# Reading Side Chains at a Minibinder Interface

The surface covered by this binder is largely helical, with a neighboring strand and loops, and it mixes hydrophobic side chains with charged ones. It belongs to the PKHD-type hydroxylase GDI1238/Gdia_1949 of Gluconacetobacter diazotrophicus. The 83-residue minibinder meets it with its first and third helices.

Target sequence: MLIHIPSVLTVEEVAHCRQIMAGAEWVDGRVTAGPQSAMVKNNLQIPLSSDAHREMRDIVLRALGRNPTYNSAALPLRVVPPLFNRYDAGMSFAAHVDNAIRPIHETGARVRTDLSSTLFLSEPDEYDGGELVLHEPGSTQELKLPAGDMVLYPTTALHSVNEVTRGSRLASFFWTQSMIADEARRRIMFELDRTIMDLRTRLPDDDLAVLNLTNCYHNLMRQWCVL

Starting binder: DDNYDDETQILFLIYRVLFREGFNENKREKLQEFAEYLSKKFDVKLTLKIFEKYPKYDSKNLNEKQRKVLKILIEMLRKIKKK

In silico complex, binder last:
Amino acid sequence: MLIHIPSVLTVEEVAHCRQIMAGAEWVDGRVTAGPQSAMVKNNLQIPLSSDAHREMRDIVLRALGRNPTYNSAALPLRVVPPLFNRYDAGMSFAAHVDNAIRPIHETGARVRTDLSSTLFLSEPDEYDGGELVLHEPGSTQELKLPAGDMVLYPTTALHSVNEVTRGSRLASFFWTQSMIADEARRRIMFELDRTIMDLRTRLPDDDLAVLNLTNCYHNLMRQWCVL
Amino acid sequence: DDNYDDETQILFLIYRVLFREGFNENKREKLQEFAEYLSKKFDVKLTLKIFEKYPKYDSKNLNEKQRKVLKILIEMLRKIKKK
């Protein structure tokens, strides 16, 4: 399930991240790549040990914490610290899959990568190429979202970044371990939660049907959640 | 920074209290229970730091009810810290 989440960052937060990036040092992006990804990864990344990374990481984490769509769709248990990359002209990332398990740099803890996110920090007209490409059997989706928008998708998806041919593509990317590992069950929880929230905008707070559906949501959560 | 995982969990718990649980300023016993739960599960100094930063970055995204709830929880956490 692929979800476009608009305005995860405000215009002001995007500008703040961009200001930090303009003054930051960049390293080879392969520092976070597994063996398969390293063979095809050609980009730059903000160093994990830098103050720039820590500051932008915290901006992104706060935004995730307040975003209703992210919380409902991902059901987040743990988030691998958001990373920040740049693709300049001539840079790309050929088709690959991400590692199933990643460490949290700060603590050494290991996280199952249920969901992937790309949070765009360049506007689409600032660069040519650089589309995020999701490869599914019989279907390919290309995504080039406005700055501050995020895409959330299953980490099992084969994906690539088309070559940037002009300008620079700036983004944050990271992984979420969900309380519910199974994608189909996670989709059911998201659709149920979204329906309940929609009904609450149209029905009284004490509506019995809304209460019964909320009970179903929690009972399914109790059965399917792994903490 | 060894606190990363705890910081993210606290952030997601703040979201649940402010946007999902339907708490308001009149449910002080439940808010006190929640503040005590956080102080047992996480370091209270870390918890308080994250709660105090929250309105600074997200004031436009909070309504008046949520701001009141957050202020009450900050007061409760400050009292727990002093003990």

All structures and binding outcomes here are computed predictions, not laboratory measurements. Each step makes substitutions in the incumbent, the best binder so far, and is ranked against it.

## 1. D1W

What does tryptophan do at the binder's N-terminus?

Prediction: D1W ranks far worse. The aspartate only grazes target E106, yet with tryptophan the binder cannot be placed reliably. So slight a contact does not explain the result.

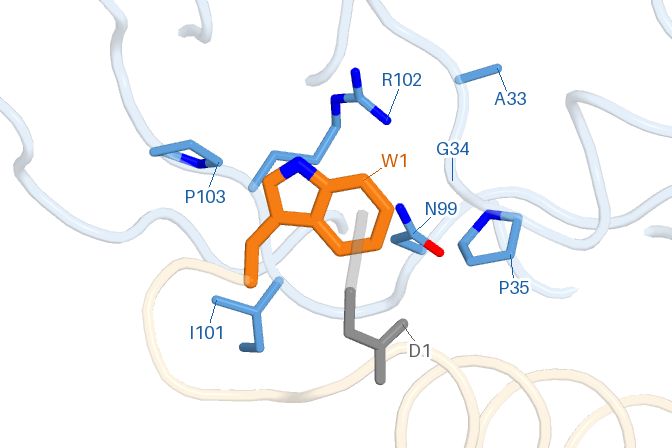
D1W, with the old binder overlaid on the new pose: old side chain gray, new one orange, and target residues, including P35, I101 and R102, blue. These views use one predicted model apiece and draw its polar contacts as dashes; the discussion ignores those that don't recur across predictions.

## 2. Q9M

How does methionine compare with glutamine in binder helix 1?

Prediction: With Q9M, the design ranks far worse. Q9 has only marginal contact with target L77, and the variant has no dependable docking arrangement, leaving the cause unclear.

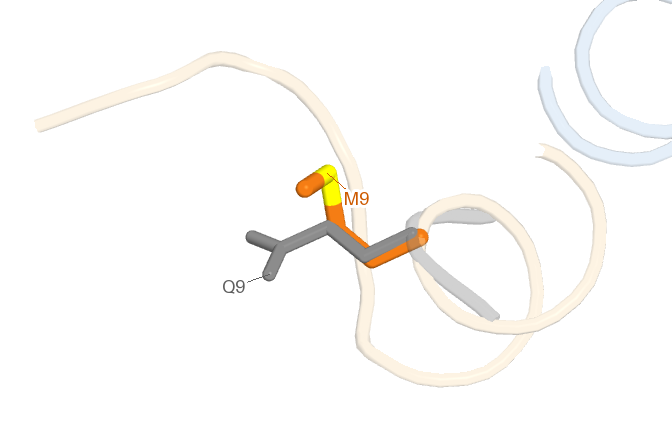
Q9M, with the old binder overlaid on the new pose and no target residue near enough to draw.

## 3. T8V

What follows when a methyl replaces the hydroxyl of binder T8?

Prediction: T8V ranks better and becomes the incumbent. From helix 1, threonine rests against target L61, while valine reaches both L61 and V79. A nonpolar side chain of similar shape probably suits these hydrophobic neighbors.

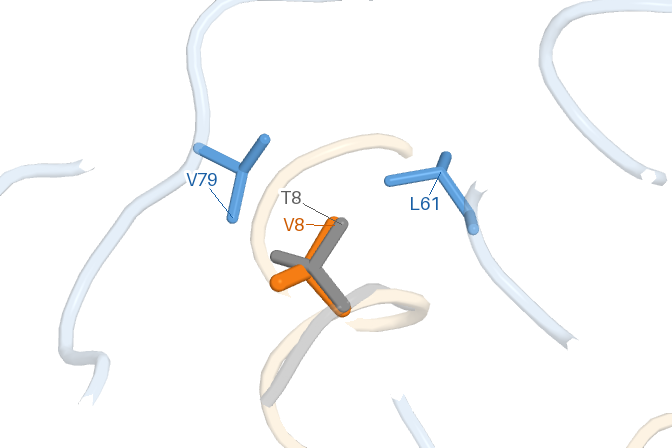
T8V beside target L61 and V79.

## 4. Y57A

What happens when Y57 in binder helix 3 is shortened to alanine?

Prediction: Y57A ranks far worse. Tyrosine lies against target R62, and without it the binder's placement becomes uncertain. An aromatic ring offers arginine a broad surface, which alanine presumably cannot replace.

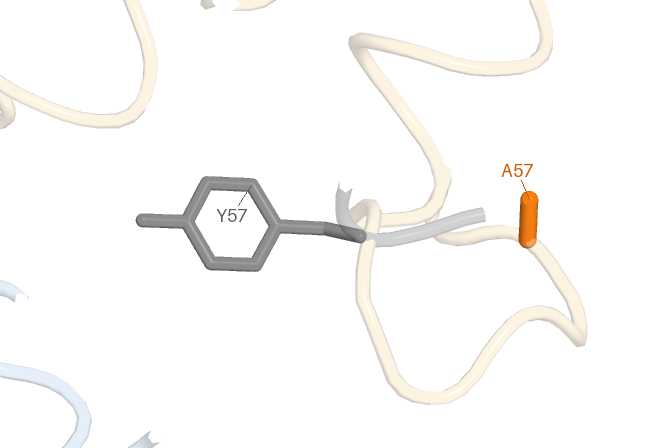
Y57A, with the old binder superimposed on the new pose and no target residue in drawing range.

## 5. L11Y and N61F

How does the binder fare with a new aromatic ring on each contacting helix?

Prediction: Together, L11Y and N61F rank better, and both are kept. In helix 1, Y11 retains leucine's contact with target L61 and adds target R62. In helix 3, N61 only brushes target R66, whereas F61 sits against target T10 and R66.

Both rings plausibly help by covering arginine side chains, though neither is tested alone. Salt bridges also appear from binder D5 and E7 to target R78 and R57, respectively.

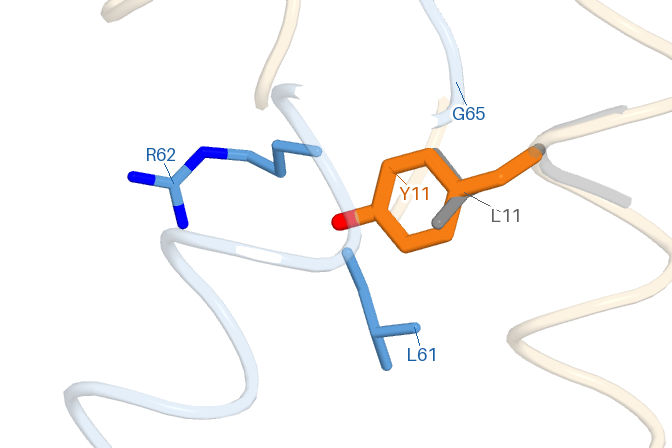
L11Y with target L61, R62 and G65.

## 6. E7I and D58N

What is the effect of removing two negative charges from the binder?

Prediction: The design with E7I and D58N ranks better and takes over as incumbent. Binder E7 pairs with target R57 but lies near the like-charged target D58, while I7 makes no lasting contact. Binder D58 similarly pairs with target R66 near target E13, while N58 hydrogen-bonds to that arginine and rests against it. Relief of repulsion may outweigh the lost salt bridges.

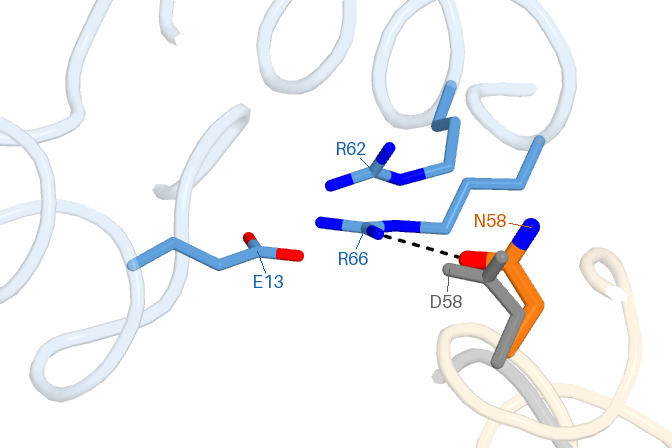
Binder D58N with target E13, R62 and R66.

## 7. Y4G and K60N

What comes of glycine in binder helix 1 combined with asparagine in helix 3?

Prediction: Y4G with K60N ranks far worse. Y4 contacts target R57, L61, P81 and I104 and hydrogen-bonds to the backbone of target V79, whereas K60 merely skims target T10 and E12. The variant has no reliable placement. Losing the tyrosine is the likelier cause, and glycine may also loosen the helix, but the substitutions are not separated.

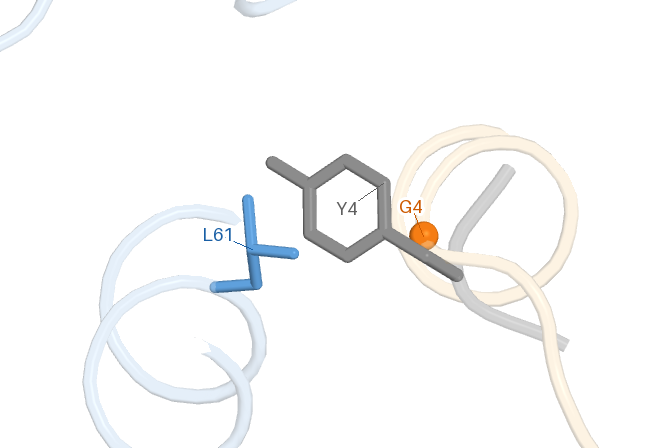
Y4G near target L61, with the old binder overlaid on the new pose.

## 8. R16V

Does it matter whether binder position 16 holds arginine or valine?

Prediction: R16V ranks about level, so the incumbent stays. R16 scarcely reaches target M179, and valine has no consistent partner. The binder shifts, gaining salt bridges to target R57 and R78 while losing some helix 1 packing, changes that may offset each other.

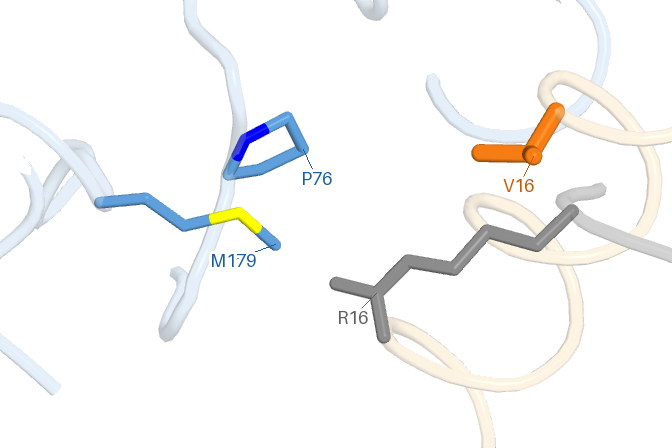
R16V with target P76 and M179.

## 9. R16M and F19K

What if binder position 16 takes methionine while position 19 takes lysine?

Prediction: R16M plus F19K ranks far worse. Light contacts with target M179 and R66 disappear. Elsewhere, binder V8 loses target L61 and binder F12 loses target G65 and Y70, although other contacts form. Since R16V is tolerated, suspicion falls on placing lysine near target R66, but methionine could also contribute.

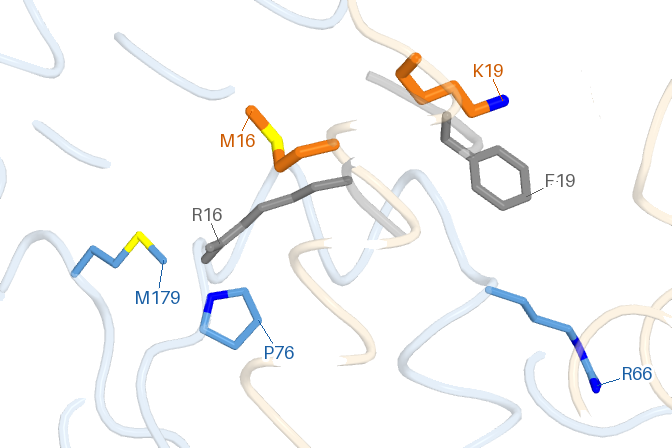
R16M and F19K with target R66, P76 and M179.

## 10. N58D

How does the design respond when binder position 58 returns to aspartate?

Prediction: N58D ranks worse. In place of asparagine's hydrogen bond to target R66, aspartate forms salt bridges with target R62 and R66. However, it again lies near target E13, and binder V8 and F12 lose some packing. This single substitution supports the neutral amide, perhaps because it engages the arginine without repelling the glutamate.

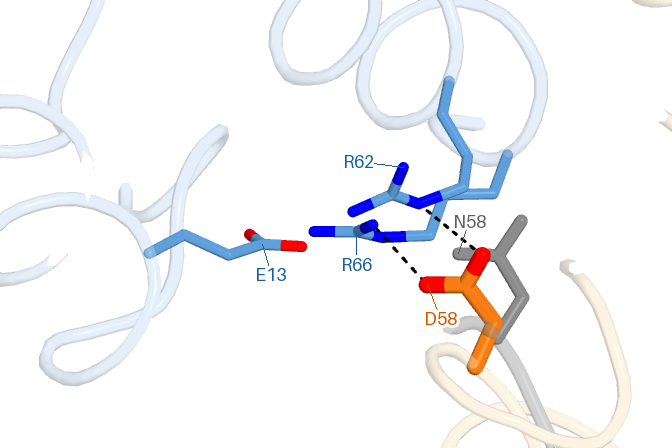
Binder N58D among target E13, R62 and R66.

## 11. D1S and K60E

Where does a binder with an N-terminal serine and a reversed charge at position 60 rank?

Prediction: D1S with K60E ranks worse. Serine keeps faint contacts with target E106 and T107 but loses target R54. Glutamate still grazes target T10 but no longer target E12. Less favorable electrostatics may contribute, as may binder V8 parting from target V79, but neither substitution can be singled out.

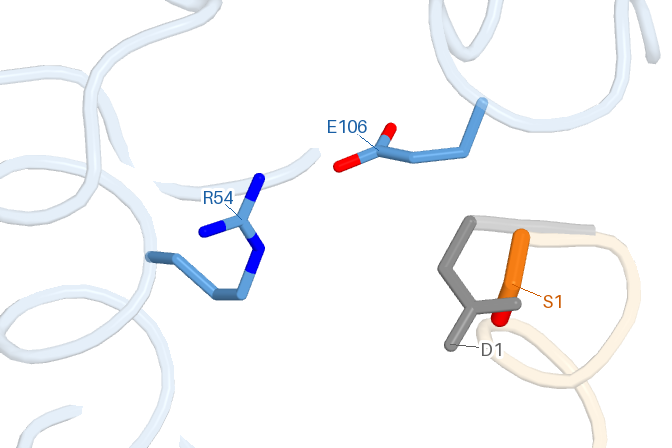
D1S with target R54 and E106.

## 12. F61W

What does a larger ring do at binder position 61?

Prediction: F61W leaves the ranking essentially unchanged and is not adopted. Both rings lie against target T10 and R66, suggesting that phenylalanine already supplies the useful surface.

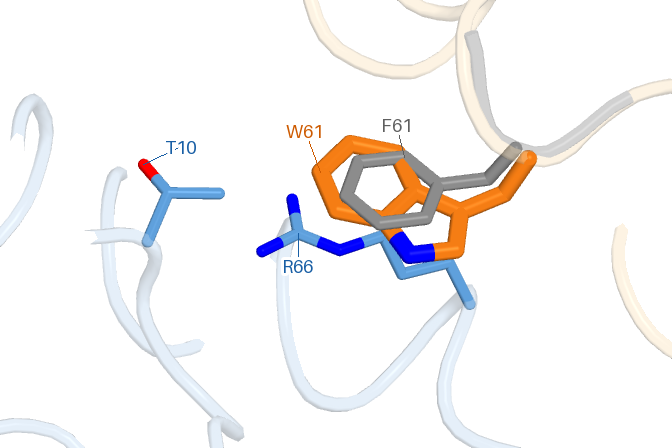
F61W beside target T10 and R66.

## 13. Y57W

And what does tryptophan do at binder position 57?

Prediction: Y57W ranks worse. Either ring contacts target R62, but with tryptophan, binder V8 loses target V79 while new contacts form near the binder's N-terminus. Taken with Y57A, this suggests that tyrosine's particular size or hydroxyl matters.

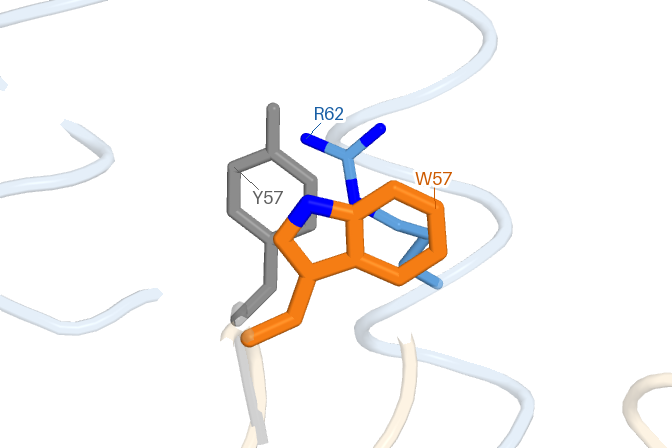
Y57W beside target R62.

## 14. N24D

What results from adding a negative charge to a binder loop?

Prediction: N24D ranks better and is carried forward. Neither side chain touches the target consistently, so direct contacts offer no explanation. The effect may be indirect: binder Y54 gains a hydrogen bond to the backbone of target G65, although binder K53 also moves against the like-charged target R62.

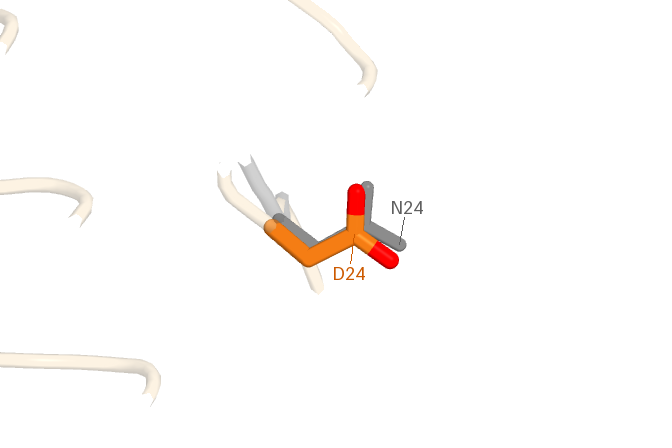
N24D, with no target residue close enough to draw.

## 15. P55Y

How does tyrosine compare with proline in binder helix 3?

Prediction: P55Y ranks better, giving a new incumbent. Neither residue has a regular target partner. Nearby, binder K53 trades packing against target R62 for a salt bridge with target D58, and binder Y54 settles against target G65. Proline constrains the backbone, so replacing it may let the helix position these neighbors more favorably.

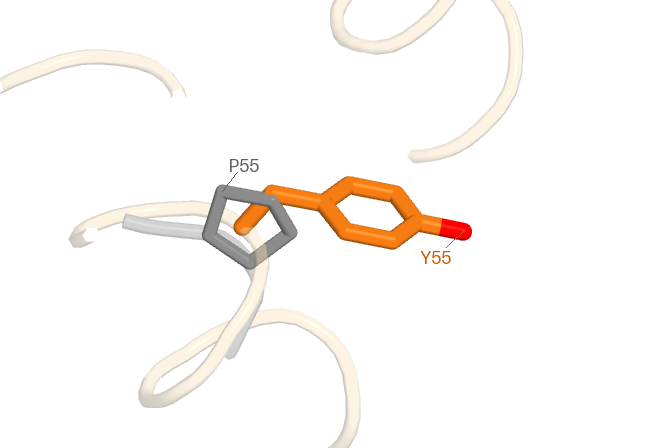
P55Y, with no target residue in drawing range.

## 16. S39V and K60E

What happens when valine in binder helix 2 accompanies glutamate at position 60?

Prediction: S39V with K60E ranks about the same, and the incumbent stands. Neither position holds a target contact before or after. This hints that D1S matters more in step 11, although both the background and the accompanying substitution differ.

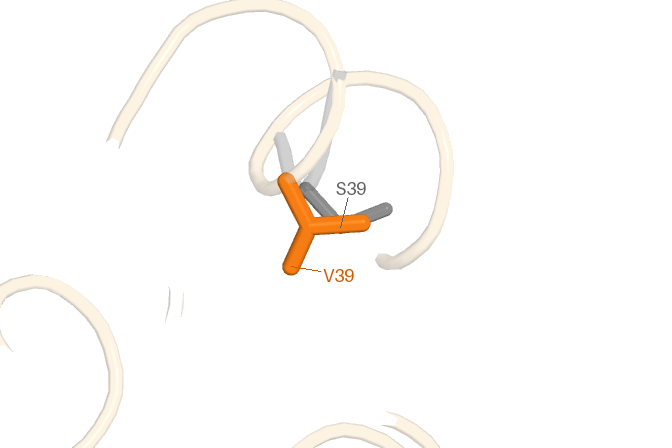
S39V, with no target residue near enough to show.

## The resulting design

The best design overall comes from step 15 and ranks far better than the start, with a confidently predicted interface. It carries E7I, T8V, L11Y, N24D, P55Y, D58N and N61F.

Final binder: DDNYDDIVQIYFLIYRVLFREGFDENKREKLQEFAEYLSKKFDVKLTLKIFEKYYKYNSKFLNEKQRKVLKILIEMLRKIKKK

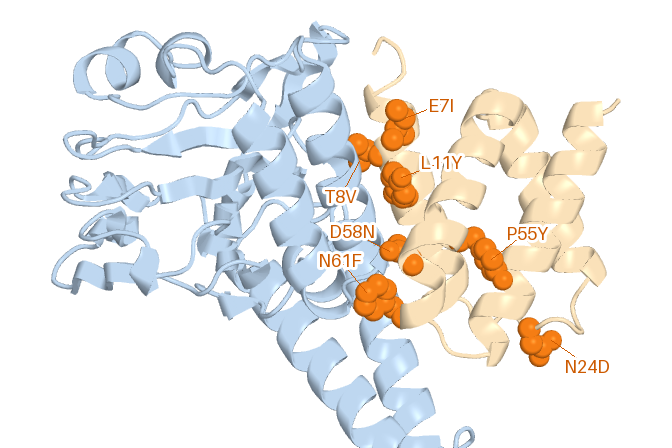
The whole final complex, with the target pale blue, the binder pale orange and side chains that differ from the start as orange spheres.

## What this target wants from a binder

Along binder helix 1, the predictions favor an aromatic and nonpolar face. Y4 combines packing with a hydrogen bond to the backbone of target V79, and the small V8 fits against target L61 and V79. Y11 spans target L61 and R62, F12 covers target L64, Y70, P76 and V79, and Y15 lies over target G65, R66, P68 and N71.

On binder helix 3, they favor neutral partners for target R62 and R66: tyrosine at 57, asparagine at 58, and phenylalanine or tryptophan at 61. Binder D1, R20 and K53 supply modelled salt bridges around these contacts. Away from the target, aspartate is preferred to asparagine at 24, and tyrosine to proline at 55.

The predictions disfavor D1W, Q9M, alanine or tryptophan at binder position 57, and the pairs Y4G with K60N, R16M with F19K, and D1S with K60E. They also argue against aspartate at binder position 58, where salt bridges come with a nearby target acid.